# Minibinder design against bacterial acylphosphatase

The target is a bacterial acylphosphatase.

Target sequence: MKNAVRVRVTGRVQGVGFRYFTCRHARRLGITGWVRNEYDGSVLVQMQGPSEVLEDMCRCLEKGPDYSDVEEVQSLQTSFDQTLVGFSLRS

Starting binder: VEELIEKLREQGEVDEAPAEDENEPRLYVFKDEELGLWILILIEGGIPRIETFPASEYTEDQAAAEVLP

This is the structural model for those sequences.
Amino acid sequence: MKNAVRVRVTGRVQGVGFRYFTCRHARRLGITGWVRNEYDGSVLVQMQGPSEVLEDMCRCLEKGPDYSDVEEVQSLQTSFDQTLVGFSLRS
Amino acid sequence: VEELIEKLREQGEVDEAPAEDENEPRLYVFKDEELGLWILILIEGGIPRIETFPASEYTEDQAAAEVLP
């Protein structure tokens, strides 16, 4: 069963390699979607894949790269966007 | 630069952060074990930039943080 979730990550998460970290792990796990920085200092992630895989990805996001300090990972189920191919970085 | 990326793939694993269009940055990351370096290739607007970081001092993610806008 495949799900789609939108995740908002707060804390010290910009300028620390978080977008790259997210892409690297999402590609490893076969997740489709994207990641971008938000103007309020958070990182926003769209992730689509099997529920078990998305749970693994959320655990990665809670840890983050070195030098990051993740305060909260908030997720919301979304509709599945079949047009997304691979996992990409957005500015 | 694509020929360089392909040669690096032949020598080892290359991590990447792809973009959907050329206005978004694309980043390739390779570890050169013999030199002890992270080699990063950033492409913005079709223009490549190459940077290196000592692997003894930087993790993969830290090196990416120095390069990504």

All structures and binding effects described here come from computation, and none is an experimental result.

## The Leu89 patch and the second binder helix

Step 1 applies Ala17Phe + Pro25Leu + Leu27Pro + Leu68Asp. Binder Ala17 rests against target Tyr20, Cys23 and Leu89, Leu27 against Tyr20, and Pro25 and Leu68 against Leu89. The calculation strongly disfavors the variant and cannot place it reliably. Proline in a strand, charge beside a leucine and crowding at position 17 are all plausible causes.

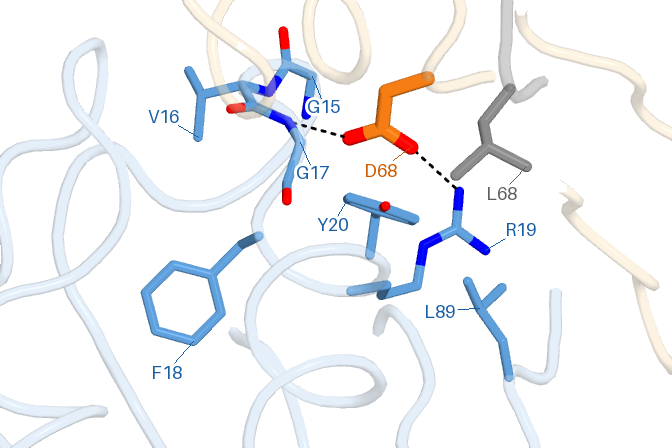
Leu68Asp near target Arg19, Tyr20 and Leu89, with the old side chain gray, the new one orange and target residues blue. In every panel, a dashed line is a polar contact in that particular model; only those that persist from model to model count as bonds in the text.

Step 2 makes Glu20Gln + Gln62Trp. Binder Glu20 forms a salt bridge with target Arg90, and Gln62 hydrogen-bonds to target Tyr67. Predicted binding is far weaker. No dependable complex emerges, perhaps because glutamine gives up the charge pair or tryptophan is too bulky.

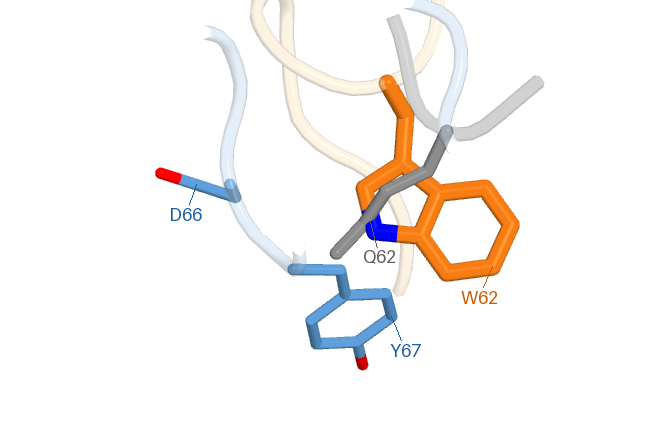
Gln62Trp overlaid on the earlier pose, beside target Asp66 and Tyr67.

Step 3 tests Glu60Arg + Gln62Arg in the binder's second helix. Glu60 hydrogen-bonds to target Tyr20 and pairs with target Arg24, while Gln62 meets Tyr67. The variant is predicted to bind more tightly and becomes the working design. Arg62 keeps the Tyr67 hydrogen bond, Arg60 lies along Tyr20 and Arg24, and binder Asp15 now hydrogen-bonds to Tyr20. Binder Glu20 gains a backbone bond to target Leu89, though Glu16 loses its salt bridge to target Arg27. These new contacts may outweigh the lost charge pairs and the repulsion between Arg60 and Arg24.

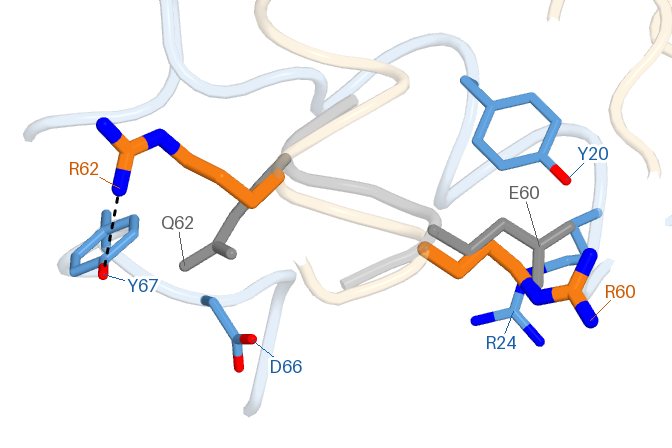
Glu60Arg + Gln62Arg with target Tyr20, Arg24, Asp66 and Tyr67.

## The binder's first strand and adjoining loop

Step 4 introduces Pro18Glu + Asp61Trp. Binder Pro18 touches target Arg27 and bonds to the Leu89 backbone, while Asp61 pairs with target Arg24. The pair is heavily disfavored by the calculation. The binder docks differently, with neither new residue in lasting contact, and losing the Arg24 salt bridge may contribute.

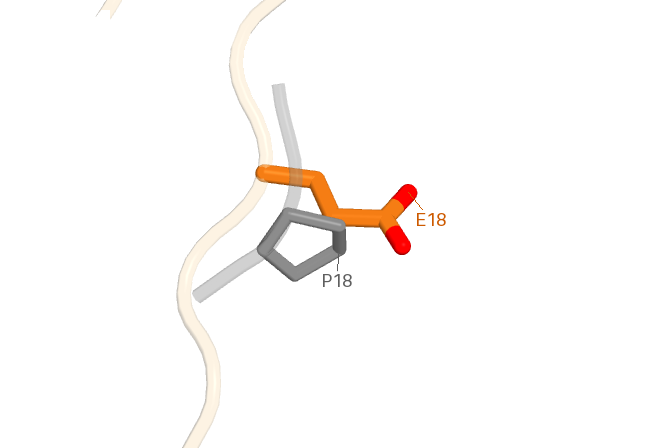
Pro18Glu with the earlier binder overlaid on the new pose and no target residue in range.

Step 5 combines Ala17Arg + Glu24Tyr + Val29Ala + Ala64Pro. Binder Ala17, Val29 and Ala64 surround target Tyr20, and Glu24 contacts target Arg90 and hydrogen-bonds to Ser91. This variant is predicted to bind more weakly. The pose shifts and all four positions disengage, possibly because the nonpolar seat for Tyr20 is disturbed or proline distorts the helix.

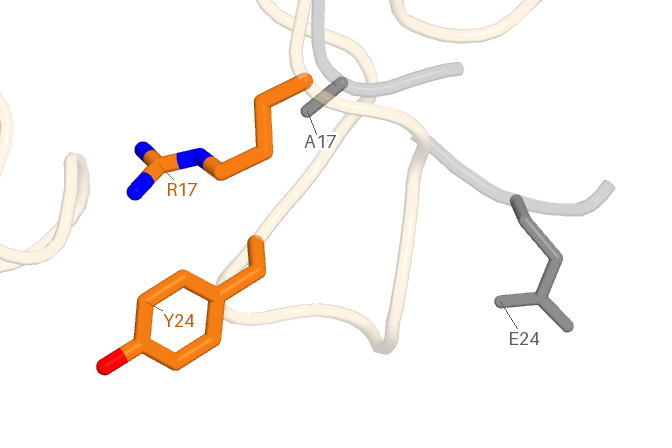
Glu24Tyr and Ala17Arg with the earlier binder overlaid on the new pose and no target residue nearby.

Step 6 makes Ala17Ile + Glu20Met. Binder Ala17 sits among target Tyr20, Cys23 and Leu89, while Glu20 bonds to Ser88, Leu89 and Arg90. The calculation disfavors it by a wide margin, and the binder's placement is uncertain. Branched isoleucine may not fit, and methionine cannot form a salt bridge.

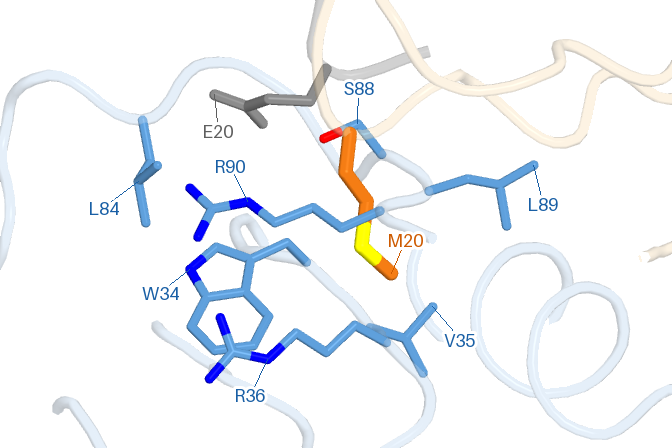
Glu20Met overlaid on the earlier pose, near target Ser88, Leu89 and Arg90.

Step 7 pairs Pro18Tyr + Arg62Ala, replacing the binder's proline beside target Arg27 and Leu89 and its arginine against Tyr67. Weaker binding is predicted. In the altered pose neither position holds the target, and alanine is probably too short to replace arginine's contacts.

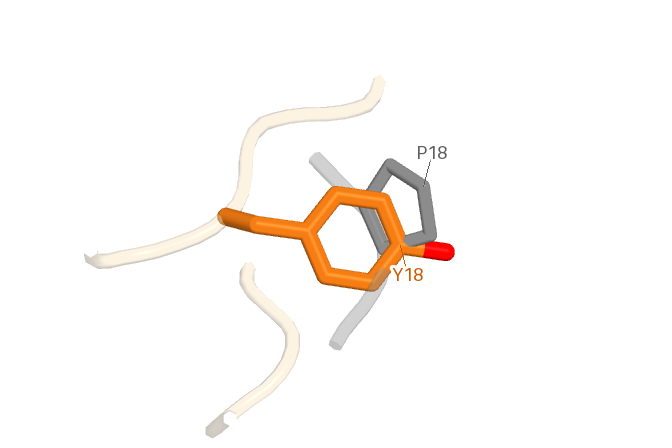
Pro18Tyr with the earlier binder overlaid on the new pose and no target residue in range.

Step 8 tries Glu16Gln + Pro18Ala, where both original binder residues contact target Arg27, Glu16 through a backbone hydrogen bond. Predicted binding is essentially unchanged, and the working design stays. Both positions leave the target as the binder moves, so the tie does not show that they suit the original pose.

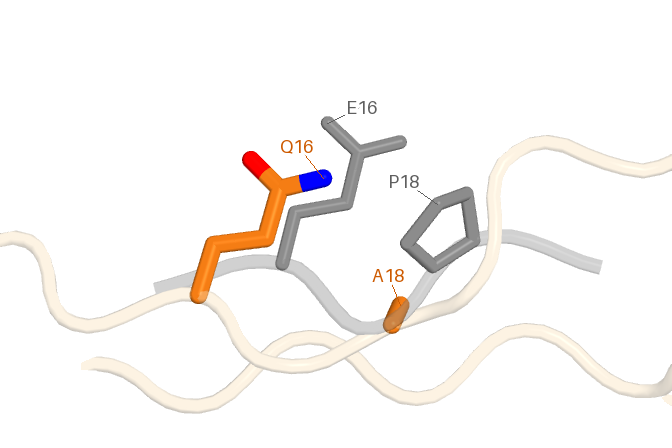
Pro18Ala and Glu16Gln with the earlier binder overlaid on the new pose and no target residue nearby.

## The binder's tail and its neighbors

Step 9 applies Pro18Met + Leu68His. Binder Pro18 adjoins target Arg27 and Leu89, and Leu68 lies against target Arg19 and Leu89. The calculation has no clear preference, so nothing is carried forward. Both new residues are disengaged in a different pose, and the contacts do not explain the tie.

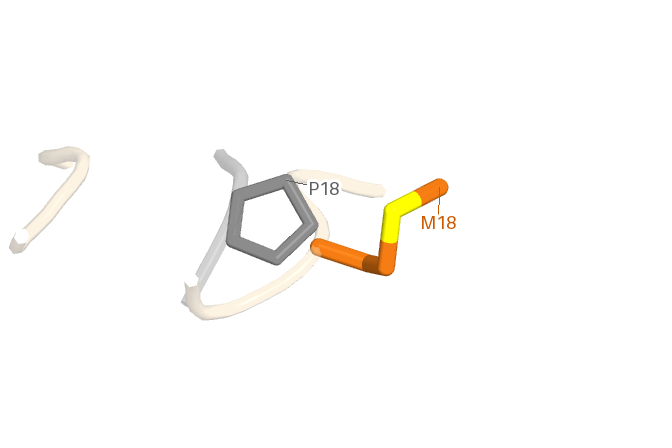
Pro18Met with the earlier binder overlaid on the new pose and no target residue in range.

Step 10 makes Glu20Asp + Pro69Ala. Binder Glu20 pairs with target Arg90, while Pro69 touches target Gly15 and bonds through its backbone to Arg19. The variant is predicted to bind about as well and is not adopted. Aspartate preserves the charge, but the pose changes and neither new residue keeps a stable contact.

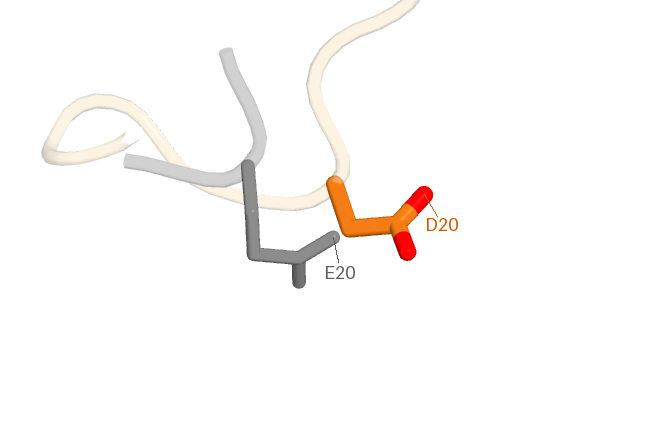
Glu20Asp with the earlier binder overlaid on the new pose and no target residue nearby.

Step 11 introduces Gly45Lys + Leu68Phe. Binder Gly45 makes no lasting target contact, whereas Leu68 meets target Arg19 and Leu89. The calculation favors the pair, and both enter the working design. Phe68 keeps those partners, binder Pro69 trades its Arg19 bond for backbone bonds to target Gly15 and Val16, and Arg62 reaches target Asp66. Binder Glu20 loses its Leu89 backbone bond. The larger ring may seat the tail better, although an indirect effect of Lys45, which stays off the interface, cannot be excluded.

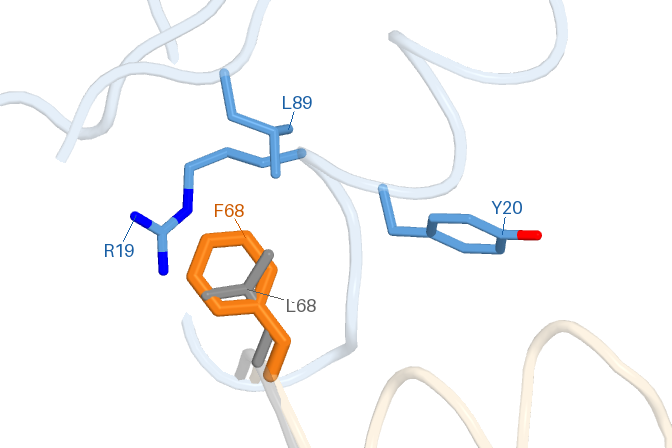
Leu68Phe with target Arg19, Tyr20 and Leu89.

## Around target Tyr20 and Asp66

Step 12 tests Ala17Asn + Arg62Gln. Binder Ala17 contacts target Tyr20, Cys23 and Leu89, and Arg62 now forms a salt bridge with target Asp66. Much weaker binding is predicted. Asn17 keeps the same neighbors, Gln62 touches only Tyr67, and binder Pro18 and Pro69 each lose a backbone bond. A polar amide in a nonpolar site and the missing charge pair could both be costly.

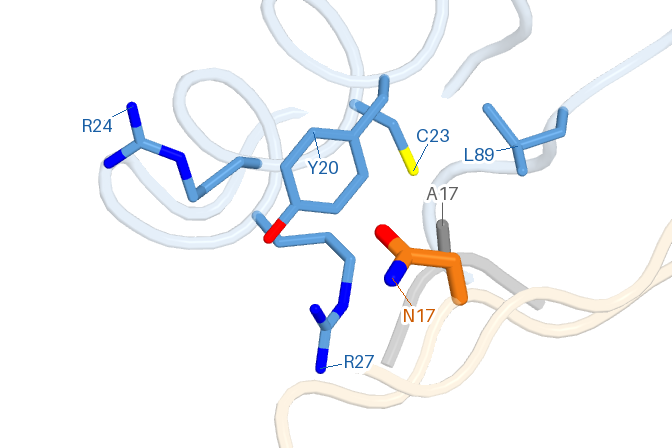
Ala17Asn among target Tyr20, Cys23, Arg24, Arg27 and Leu89.

Step 13 combines Asp21Asn + Arg60Glu + Arg62Gln + Phe68Leu, the last three restoring starting residues. Binder Asp21 is off the interface, Arg60 touches target Tyr20 and Arg24, Arg62 holds Asp66 and Tyr67, and Phe68 meets Arg19 and Leu89. The set is sharply disfavored by the calculation. Glu60 regains its Arg24 salt bridge, but Gln62 loses Asp66, Leu68 loses Arg19, and binder Asp15 releases Tyr20 and Arg24. That wider network seems to matter more than a restored charge pair.

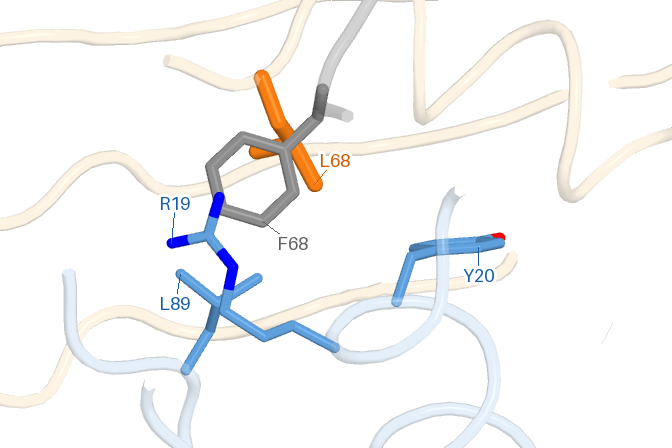
Phe68Leu with target Arg19, Tyr20 and Leu89.

## Along target Ser88 to Ser91

Step 14 applies Ala19Ile + Glu24Met + Arg62Leu + Ala64Gly. Binder Ala19 grazes target Ser88 and Leu89, Glu24 bonds to Ser91, Arg62 pairs with Asp66, and Ala64 touches Tyr20. The variant is predicted to bind far more weakly. Its docking is unresolved, plausibly because two polar anchors disappear and glycine loosens the helix.

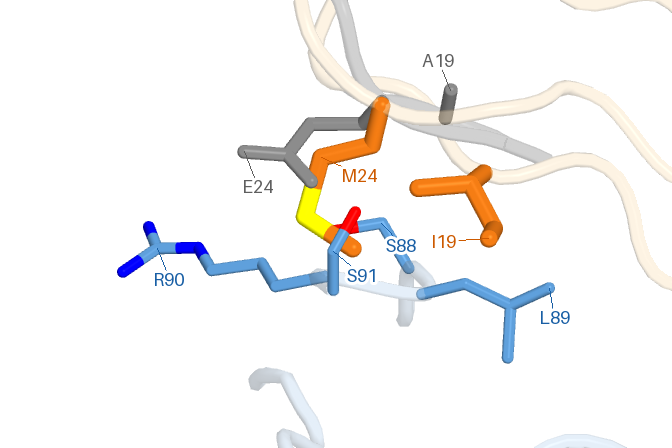
Glu24Met and Ala19Ile overlaid on the earlier pose, beside target Ser88 through Ser91.

Step 15 makes Glu10Lys + Ala19Gly + Asp21Asn + Leu35Lys. Of these binder residues, only Ala19 reaches the target, brushing Ser88 and Leu89. Tighter binding is predicted, and all four join the working design. Their own contacts are unchanged, but binder Glu20 recovers its backbone bond to target Leu89. Glycine's flexibility may permit this, though no substitution is isolated.

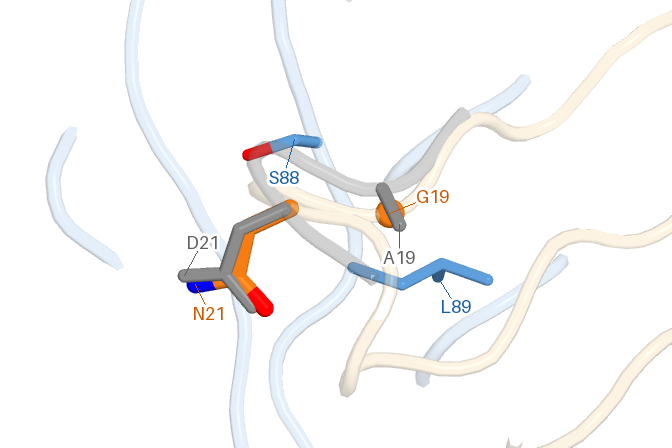
Ala19Gly and Asp21Asn near target Ser88 and Leu89.

Step 16 tries Glu16Gln + Gly19Ala + Glu20Met + Arg62Glu. Binder Glu16 bonds to target Arg27, Gly19 skims Ser88 and Leu89, and Glu20 and Arg62 pair with Arg90 and Asp66, respectively. The calculation strongly disfavors this combination and finds no trustworthy arrangement. Both salt bridges are forfeited, and Glu62 would probably repel Asp66.

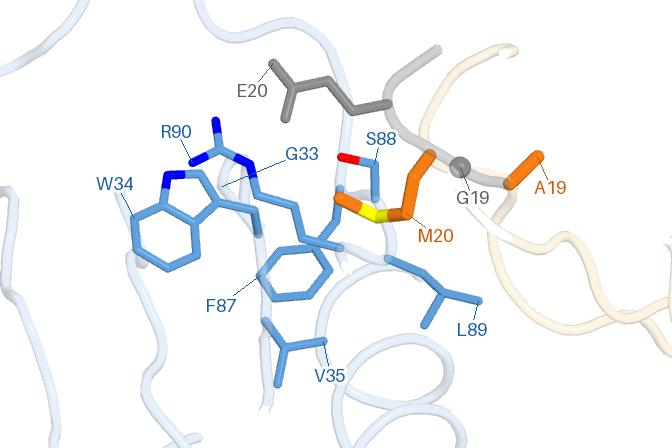
Glu20Met and Gly19Ala overlaid on the earlier pose, near target Phe87 through Arg90.

## What the target wants from a binder

The best design is that of step 15, which carries the substitutions of steps 3, 11 and 15. It is predicted to bind far more tightly than the start, with a confidently modelled interface.

Final binder: VEELIEKLRKQGEVDEAPGENENEPRLYVFKDEEKGLWILILIEKGIPRIETFPASEYTRDRAAAEVFP

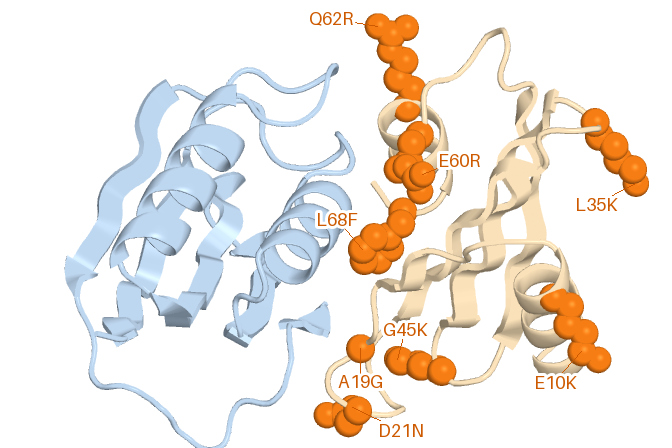
The final complex, with the target pale blue, the binder pale orange and side chains differing from the start as orange spheres.

Every step changes several residues, so preferences at single positions remain inferences. The predictions favor a nonpolar seat for target Tyr20, built from binder Ala17, Leu27, Val29 and Ala64 and edged by Asp15 and Arg60. They favor an aromatic residue at binder position 68, against target Arg19 and Leu89, and complementary charges at the rim: binder Arg62 with target Asp66, Asp61 with Arg24, and Glu20 with Arg90. Binder Glu24 supplies hydrogen bonds to target Ser91. Backbone bonds complete the interface, from binder Pro18 and Glu20 to target Leu89, and from Pro69 to target Gly15, Val16 and Gly17.

The calculation disfavors every variant that enlarges binder Ala17, removes the charge at position 20 or replaces Arg62. Prolines introduced into the binder's second strand or second helix also appear only in disfavored variants. Replacing Pro18 always accompanies a changed pose and never a predicted gain, so that proline is best kept.